# Mutating an antibody Fv against a DUF5666 domain

The target is a DUF5666 domain-containing protein from an unclassified Anaeromyxobacter: MKRTRTLTLLATLLTAPAAAAHEQGGRAMGVVESVTAQQLVVKTADGHSVAFTVTPETRFFRGEKPARREDVQVGQRAVIRGTHVGERLRADTVKLGAEKAPR

The starting Fv, with heavy and light chains each numbered sequentially: VH: QVQLVQSGAEVKKPGSSVKVSCKASGYTFTYFFINWVRQAPGQGLEWMGEIDPYAGITYYNEKFKAKATITADKSTSTAYMELSSLRSEDTAVYYCARDDYDFDSAFAYWGQGTTVTVSS VL: DIQMTQSPSSLSASVGDRVTITCRASQDISDAVNWYQQKPGKAPKLLIYYADNLESGVPSRFSGSGSGTDFTFTISSLQPEDIATYFCQQMVQDPLTFGGGTKVEIK

A model of the two together, with the target as the first chain:
Amino acid sequence: MKRTRTLTLLATLLTAPAAAAHEQGGRAMGVVESVTAQQLVVKTADGHSVAFTVTPETRFFRGEKPARREDVQVGQRAVIRGTHVGERLRADTVKLGAEKAPR
Amino acid sequence: QVQLVQSGAEVKKPGSSVKVSCKASGYTFTYFFINWVRQAPGQGLEWMGEIDPYAGITYYNEKFKAKATITADKSTSTAYMELSSLRSEDTAVYYCARDDYDFDSAFAYWGQGTTVTVSS
Amino acid sequence: DIQMTQSPSSLSASVGDRVTITCRASQDISDAVNWYQQKPGKAPKLLIYYADNLESGVPSRFSGSGSGTDFTFTISSLQPEDIATYFCQQMVQDPLTFGGGTKVEIK
């Protein structure tokens, strides 16, 4: 008799602690851990996860070209500029990693 | 080609203010941030802040938040930095720089610098 | 704030010598370090980005290496035109910070 395990992923709404978000305020560079219509989470090189609220005003770029939230893939490097809104960090601009263009 | 051309040198008295300009050309101004970096005589480089010229949102080094006001004018493709309540230790060369195409804050393009001298 | 500790603060070497400059970050920054050259009276010039990528038009005698906290910038054969101050810079978080610089002279 085989047991099928259904893994229910609990979406945790709680983001990084206020102190961690405060110390990383304004900018984060890391690898995308998750992306939804409301949230973008990156993991920084030192192992911290930084969560950003995504809004309709959040702008996405890949190089010189506009991109969309739907273009964000888990595992990509991203650079996010954010603004503190209370204890939360709002994503203002998301720059997605790409193959290096000739410089 | 990308060019950043800054306003000329300024000699100012303590307590006054100065507004440095940085005119950009050769690219779409609103697609890249403009950064400001200062260098006191004989010293290293200090990042002061940057502006998203599309949204007008400015991100400051906390050290300079009370001293500097960074703005941009999309219609003229020009960024500005105003320094208030000038003191002798504000004497420095001030650079604007553009972030890089795919690697935000690798500064491949720099203005020529604007020397601000505050006489004691 | 991420501190970038650069050493040495100055050095003097002969033409043709191998020059090595180090930079240590106060925390893990992966490969997110850039290197700049600055000649007197001039703006900094980007030489190396993301630790080991040579900027277009930069001579191949310049190179970079490292990851995590320890980074190295190398001039394989020093030339007279390489007299300058060199800076490392981290690009992972605010405030963006530079190393204190290394002044390179010909003896």

Every structure and outcome here is computed, and none is measured.

Round 1. Heavy Tyr101Glu + light Asp31Asn replaces a CDR-H3 ring lying against target Gly63 and Glu64, and a CDR-L1 acid paired with target Arg77. The modelled interaction gets weaker. Glu101 sits near the like charge of Glu64, while Asn31 keeps only a hydrogen bond to Arg77; either could be costly.

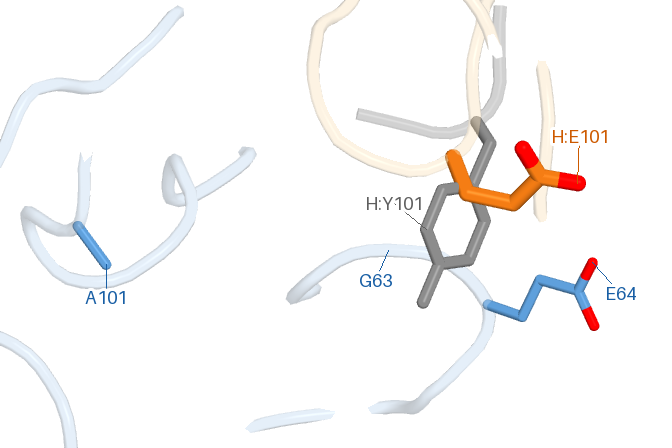
Heavy Tyr101Glu near target Gly63 and Glu64, with the old side chain gray, the new one orange and target residues blue. Throughout, dashed lines are the polar contacts of just the one model drawn; the text counts only contacts that most of the models share.

Round 2. Heavy Asp102Arg + light Val92Phe changes residues that graze target Gly63, Ala98 and Glu99, and target Arg27 to Met29, respectively. The variant ranks lower. Arg102 only brushes Ala98, Phe92 reaches target Ala45, and light Leu96 leaves Arg27. Added positive charge and bulk may suit this basic surface poorly.

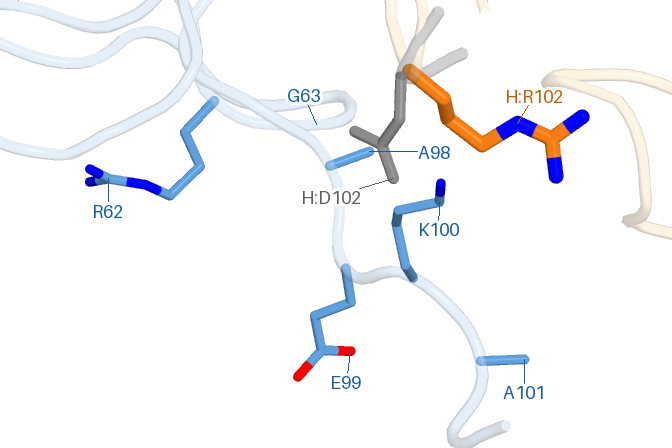
Heavy Asp102Arg with target Arg62, Gly63 and Ala98 to Ala101.

Round 3. In heavy Glu50Arg + light Ser56Ala, the CDR-H2 glutamate starts out salt-bridged to target Arg81, and the serine has no steady contact. The predicted effect is strongly negative. The complex cannot be placed reliably, so the new contacts are unknown, but repulsion between Arg50 and Arg81 is a likely cause.

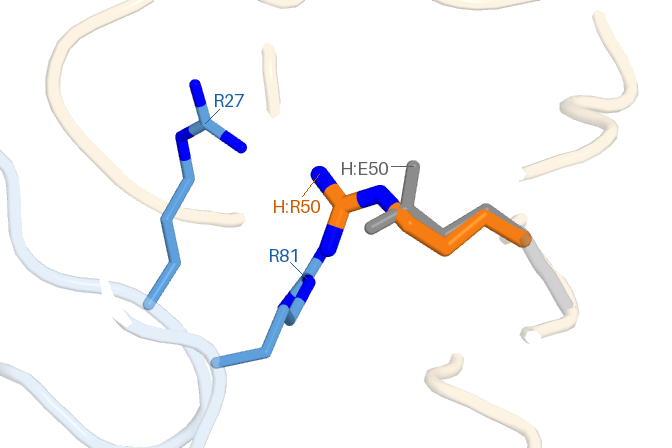
Heavy Glu50Arg, laid onto the template's pose, with target Arg27 and Arg81.

Round 4. Heavy Tyr59His + heavy Tyr101His replaces two tyrosines: the first rests on target Arg81 and hydrogen-bonds to target Asp92, and the second meets the Gly63–Glu64 loop. This is expected to hurt. His59 shifts to target Gly25, His101 disengages, and light Asp94 loses its salt bridge to Arg81. Weaker support around that arginine may explain it.

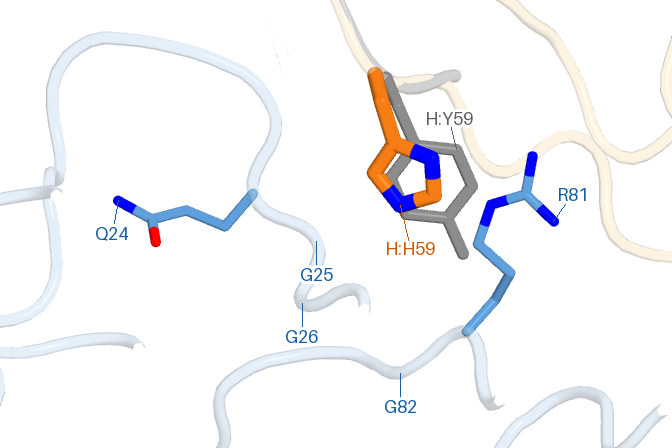
Heavy Tyr59His near target Gly25 and Arg81, with the old binder laid onto the new pose.

Round 5. Light Tyr49Ile + light Glu55Asp alters a framework residue and a CDR-L2 residue, neither in steady contact with the target. The pair is predicted to impair binding. Both replacements stay out of contact and heavy Asp102 settles against target Ala98, which leaves the decline unexplained.

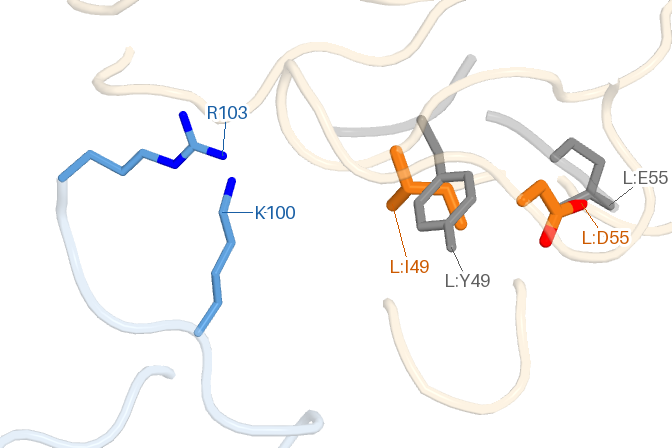
Light Tyr49Ile and Glu55Asp with target Lys100 and Arg103.

Round 6. Heavy Tyr101Ser + light Tyr49Phe removes the ring beside target Gly63 and Glu64, along with a framework hydroxyl that has no target partner. The ranking hardly moves, and the template stays. Ser101 skims the loop, Phe49 remains apart, and heavy Asp104 leaves target Val79. The ring at 101 appears dispensable.

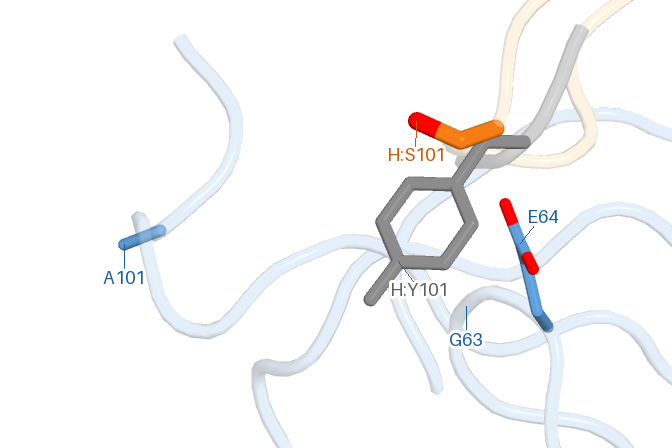
Heavy Tyr101Ser with target Gly63, Glu64 and Ala101.

Round 7. Heavy Tyr101Ser + light Glu55Gln repeats that truncation and neutralizes an acid outside the interface. The predicted effect is neutral, so neither mutation is kept. Ser101 now lies against target Glu64, and Gln55 makes no steady contact. Serine seems tolerated here, although the histidine and glutamate variants suggest that not every polar residue is.

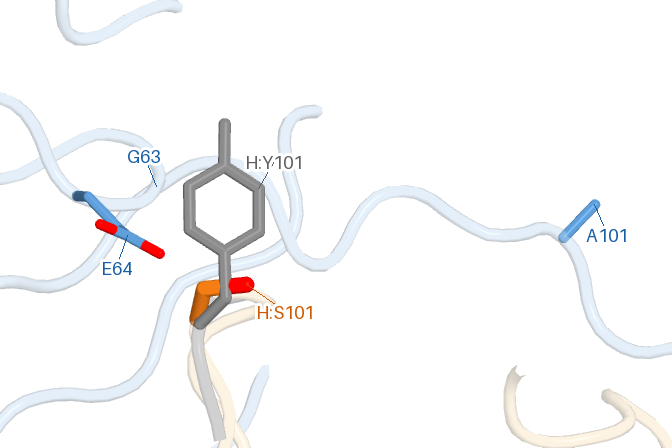
Heavy Tyr101Ser beside target Gly63 and Glu64.

Round 8. Heavy Glu50Thr + heavy Ser105Ile gives up a salt bridge to target Arg81 and a CDR-H3 hydrogen bond to target Arg27. The modelled interaction gets stronger, and both mutations enter the template. Thr50 hydrogen-bonds to Arg81, Ile105 meets target Met29, and light Met91 moves from Met29 onto Arg27. Hydrophobic cover for that strand methionine plausibly helps, though neither mutation is tested alone.

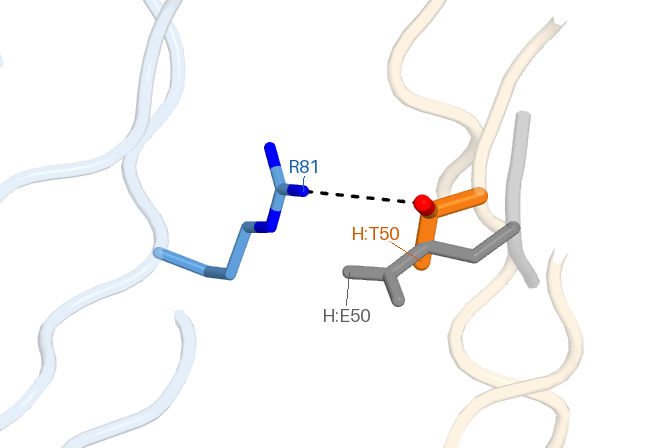
Heavy Glu50Thr with target Arg81.

Round 9. Heavy Thr50Glu + light Met91Arg restores the acid facing target Arg81 and replaces a CDR-L3 residue that lies along target Arg27 and bonds to it through the backbone. The result ranks lower than the new template. Glu50 forms salt bridges with both arginines. Arg91 keeps the backbone bond but brings its charge close to Arg27, which may outweigh those gains.

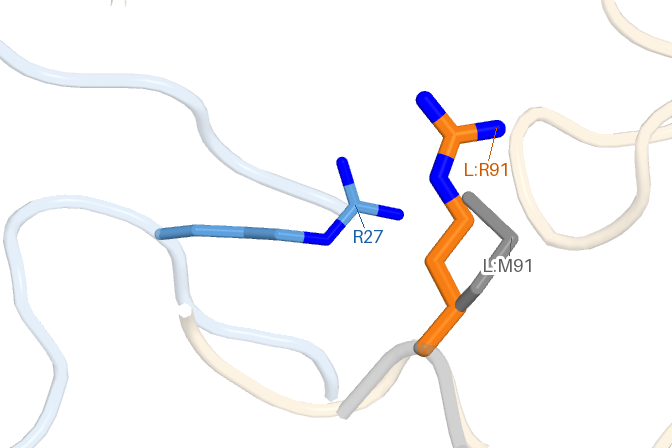
Light Met91Arg with target Arg27.

Round 10. Heavy Tyr31Thr + heavy Tyr54Asn shrinks two rings. In this template, Tyr31 in CDR-H1 contacts target Phe61 and Pro66 and makes a backbone hydrogen bond to target Lys95, while Tyr54 leans on target Arg59. Predicted binding is about level, and the template stands. Thr31 retains only glancing contacts, Asn54 still meets Arg59, and heavy Asp52 loses its salt bridge there. Heavy Asp104 regains target Val79, but it is unclear why the losses cost so little.

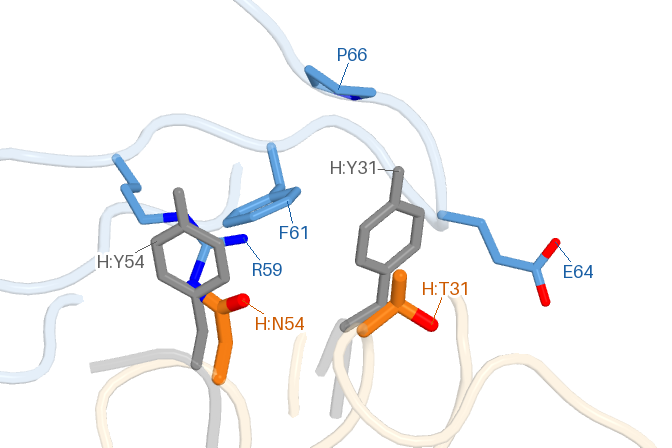
Heavy Tyr31Thr and Tyr54Asn with target Arg59, Phe61, Glu64 and Pro66.

Round 11. Heavy Tyr31Phe + heavy Asp104Leu takes the hydroxyl from the ring at target Phe61 and Pro66, and replaces an acid holding target Arg27 by a salt bridge and a backbone hydrogen bond. This is expected to hurt badly. Leu104 contacts target Val79 instead, Phe31 merely brushes target Glu64, and heavy Phe103 leaves target Leu96. Losing the grip on Arg27 is the likeliest cause, though Phe31 may contribute.

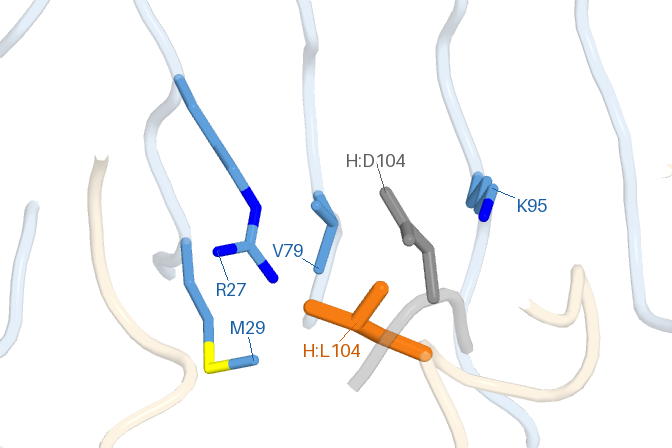
Heavy Asp104Leu with target Arg27, Met29, Val79 and Lys95.

Round 12. Heavy Tyr101Phe + light Leu96Asn alters the ring against target Glu64 and a CDR-L3 leucine at the fringe of target Arg27 and Arg81. The predicted effect is negative. Phe101 makes only faint contact and Asn96 none. Despite new contacts to target Lys100, hydrogen bonds vanish from heavy Thr50 to Arg81, light Tyr50 to target Arg77, and light Gln27 to target Asp46. The leucine may help position its neighbors.

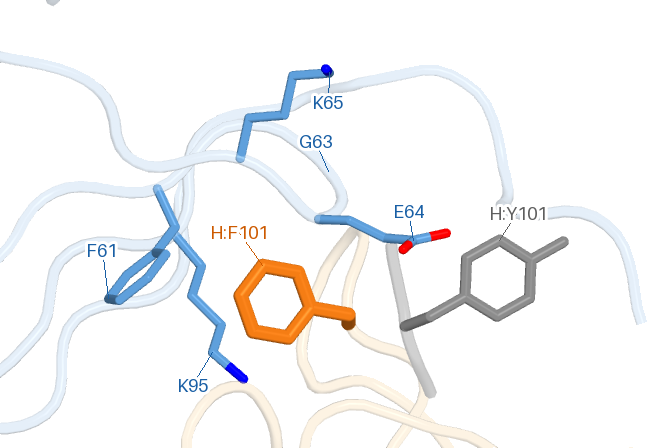
Heavy Tyr101Phe with target Phe61, Gly63, Glu64, Lys65 and Lys95.

Round 13. Heavy Asp99Thr + light Val92Gly removes a CDR-H3 salt bridge to target Lys95 and a side chain skirting target Arg27 to Met29. The modelled interaction weakens. Thr99 finds no partner, Gly92 stays marginal, and the heavy Thr50 and light Tyr50 hydrogen bonds again disappear. Both the missing charge pair and a more flexible CDR-L3 could contribute.

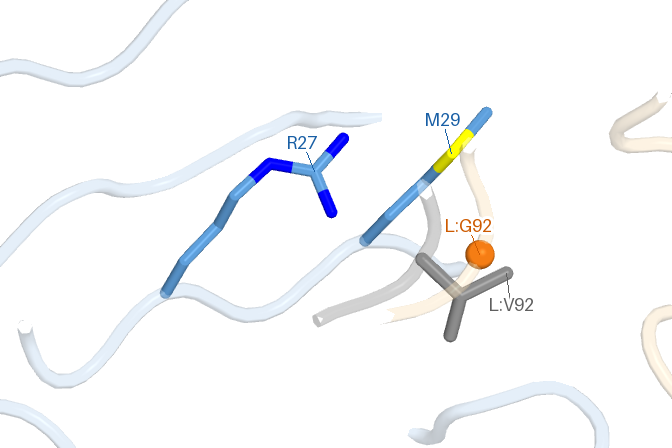
Light Val92Gly with target Arg27 and Met29.

Round 14. Heavy Tyr31Phe + light Leu96Asn revisits the ring on target Phe61 and Pro66 and the leucine near target Arg27 and Arg81. Together they are predicted to impair binding. Phe31 keeps the ring contacts but loses the backbone bond to target Lys95. Asn96 is detached, and heavy Thr50 and light Gln27 lose their hydrogen bonds as in round 12, casting suspicion on the shared asparagine.

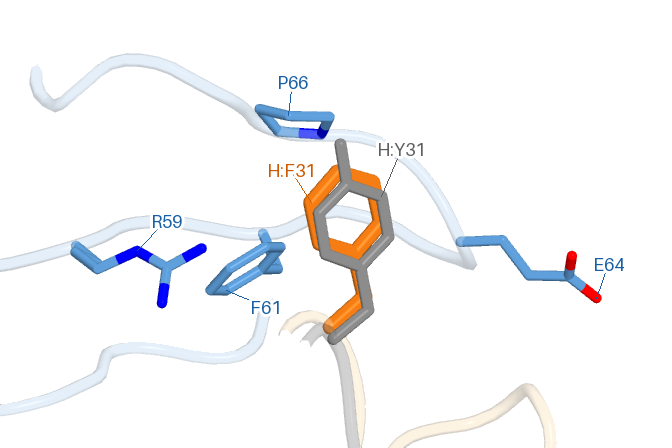
Heavy Tyr31Phe with target Arg59, Phe61, Glu64 and Pro66.

Round 15. Heavy Phe32His + heavy Phe103Leu replaces a CDR-H1 ring against target Glu64 and a CDR-H3 ring against target Arg77, Leu96 and Gly97. The variant ranks higher and becomes the template. His32 hydrogen-bonds to Glu64, which also gains a salt bridge from heavy Arg98. Leu103 keeps the old contacts and adds target Val79 and Lys95, while heavy Asp102 bonds to the backbone of target Ala98. A polar partner for the loop acid and a closer aliphatic fit on the strands may both help.

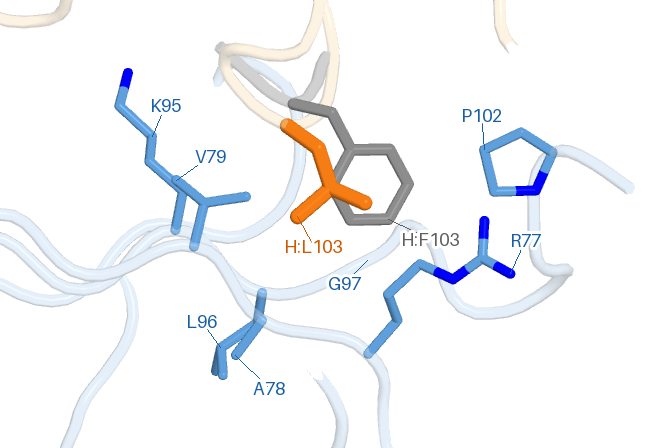
Heavy Phe103Leu with target Arg77 to Val79, Lys95 to Gly97 and Pro102.

Round 16. Light Asn53Ile + light Asp94Ser changes a CDR-L2 residue without steady contact and a CDR-L3 acid paired with target Arg81. The modelled interaction gets much weaker. Ile53 stays unengaged, Ser94 just reaches target Gln24 and Arg27, and contacts to target Arg77, Val79 and Ala98 are lost. With heavy Glu50 already gone, Arg81 may depend heavily on Asp94.

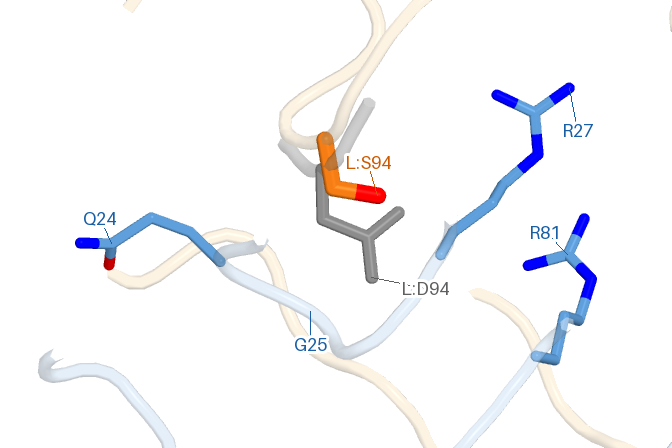
Light Asp94Ser with target Gln24, Gly25, Arg27 and Arg81.

The best design comes from round 15 and carries heavy Phe32His + Glu50Thr + Phe103Leu + Ser105Ile. It ranks far higher than the start, with a confidently predicted interface: VH: QVQLVQSGAEVKKPGSSVKVSCKASGYTFTYHFINWVRQAPGQGLEWMGTIDPYAGITYYNEKFKAKATITADKSTSTAYMELSSLRSEDTAVYYCARDDYDLDIAFAYWGQGTTVTVSS VL: DIQMTQSPSSLSASVGDRVTITCRASQDISDAVNWYQQKPGKAPKLLIYYADNLESGVPSRFSGSGSGTDFTFTISSLQPEDIATYFCQQMVQDPLTFGGGTKVEIK

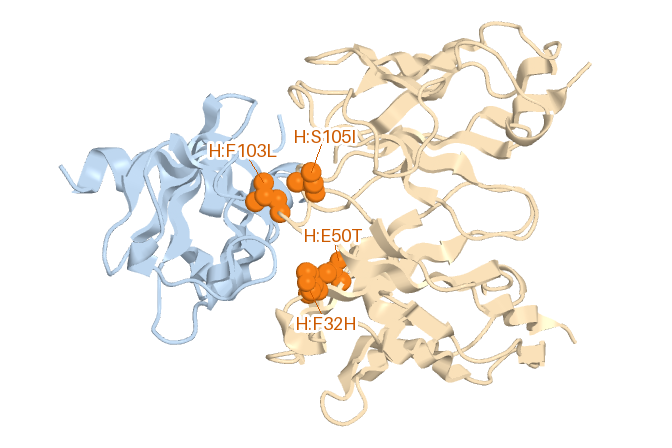
The final complex, with the target pale blue, the binder pale orange and the mutated side chains as orange spheres.

The predictions favor acids facing the target's basic strands: heavy Asp104 at Arg27, heavy Asp99 at Lys95 and light Asp94 at Arg81. Tyrosines at heavy 59 and light 50 support target Arg81 and Arg77. Aliphatic side chains are favored at heavy 103, over target Val79 and Leu96, and at heavy 105, against target Met29. Target Glu64 suits hydrogen-bond donors and positive charge, supplied by heavy His32 and Arg98. Heavy 50 accepts neutral threonine, although its bond to Arg81 is not evident in the final model, and heavy 101 tolerates serine.

The models argue against arginine at heavy 50 or light 91, an acid beside target Glu64, asparagine at light 96, and removal of the acids at heavy 99, heavy 104 or light 94. Because every round pairs two mutations, each single-position preference remains an inference.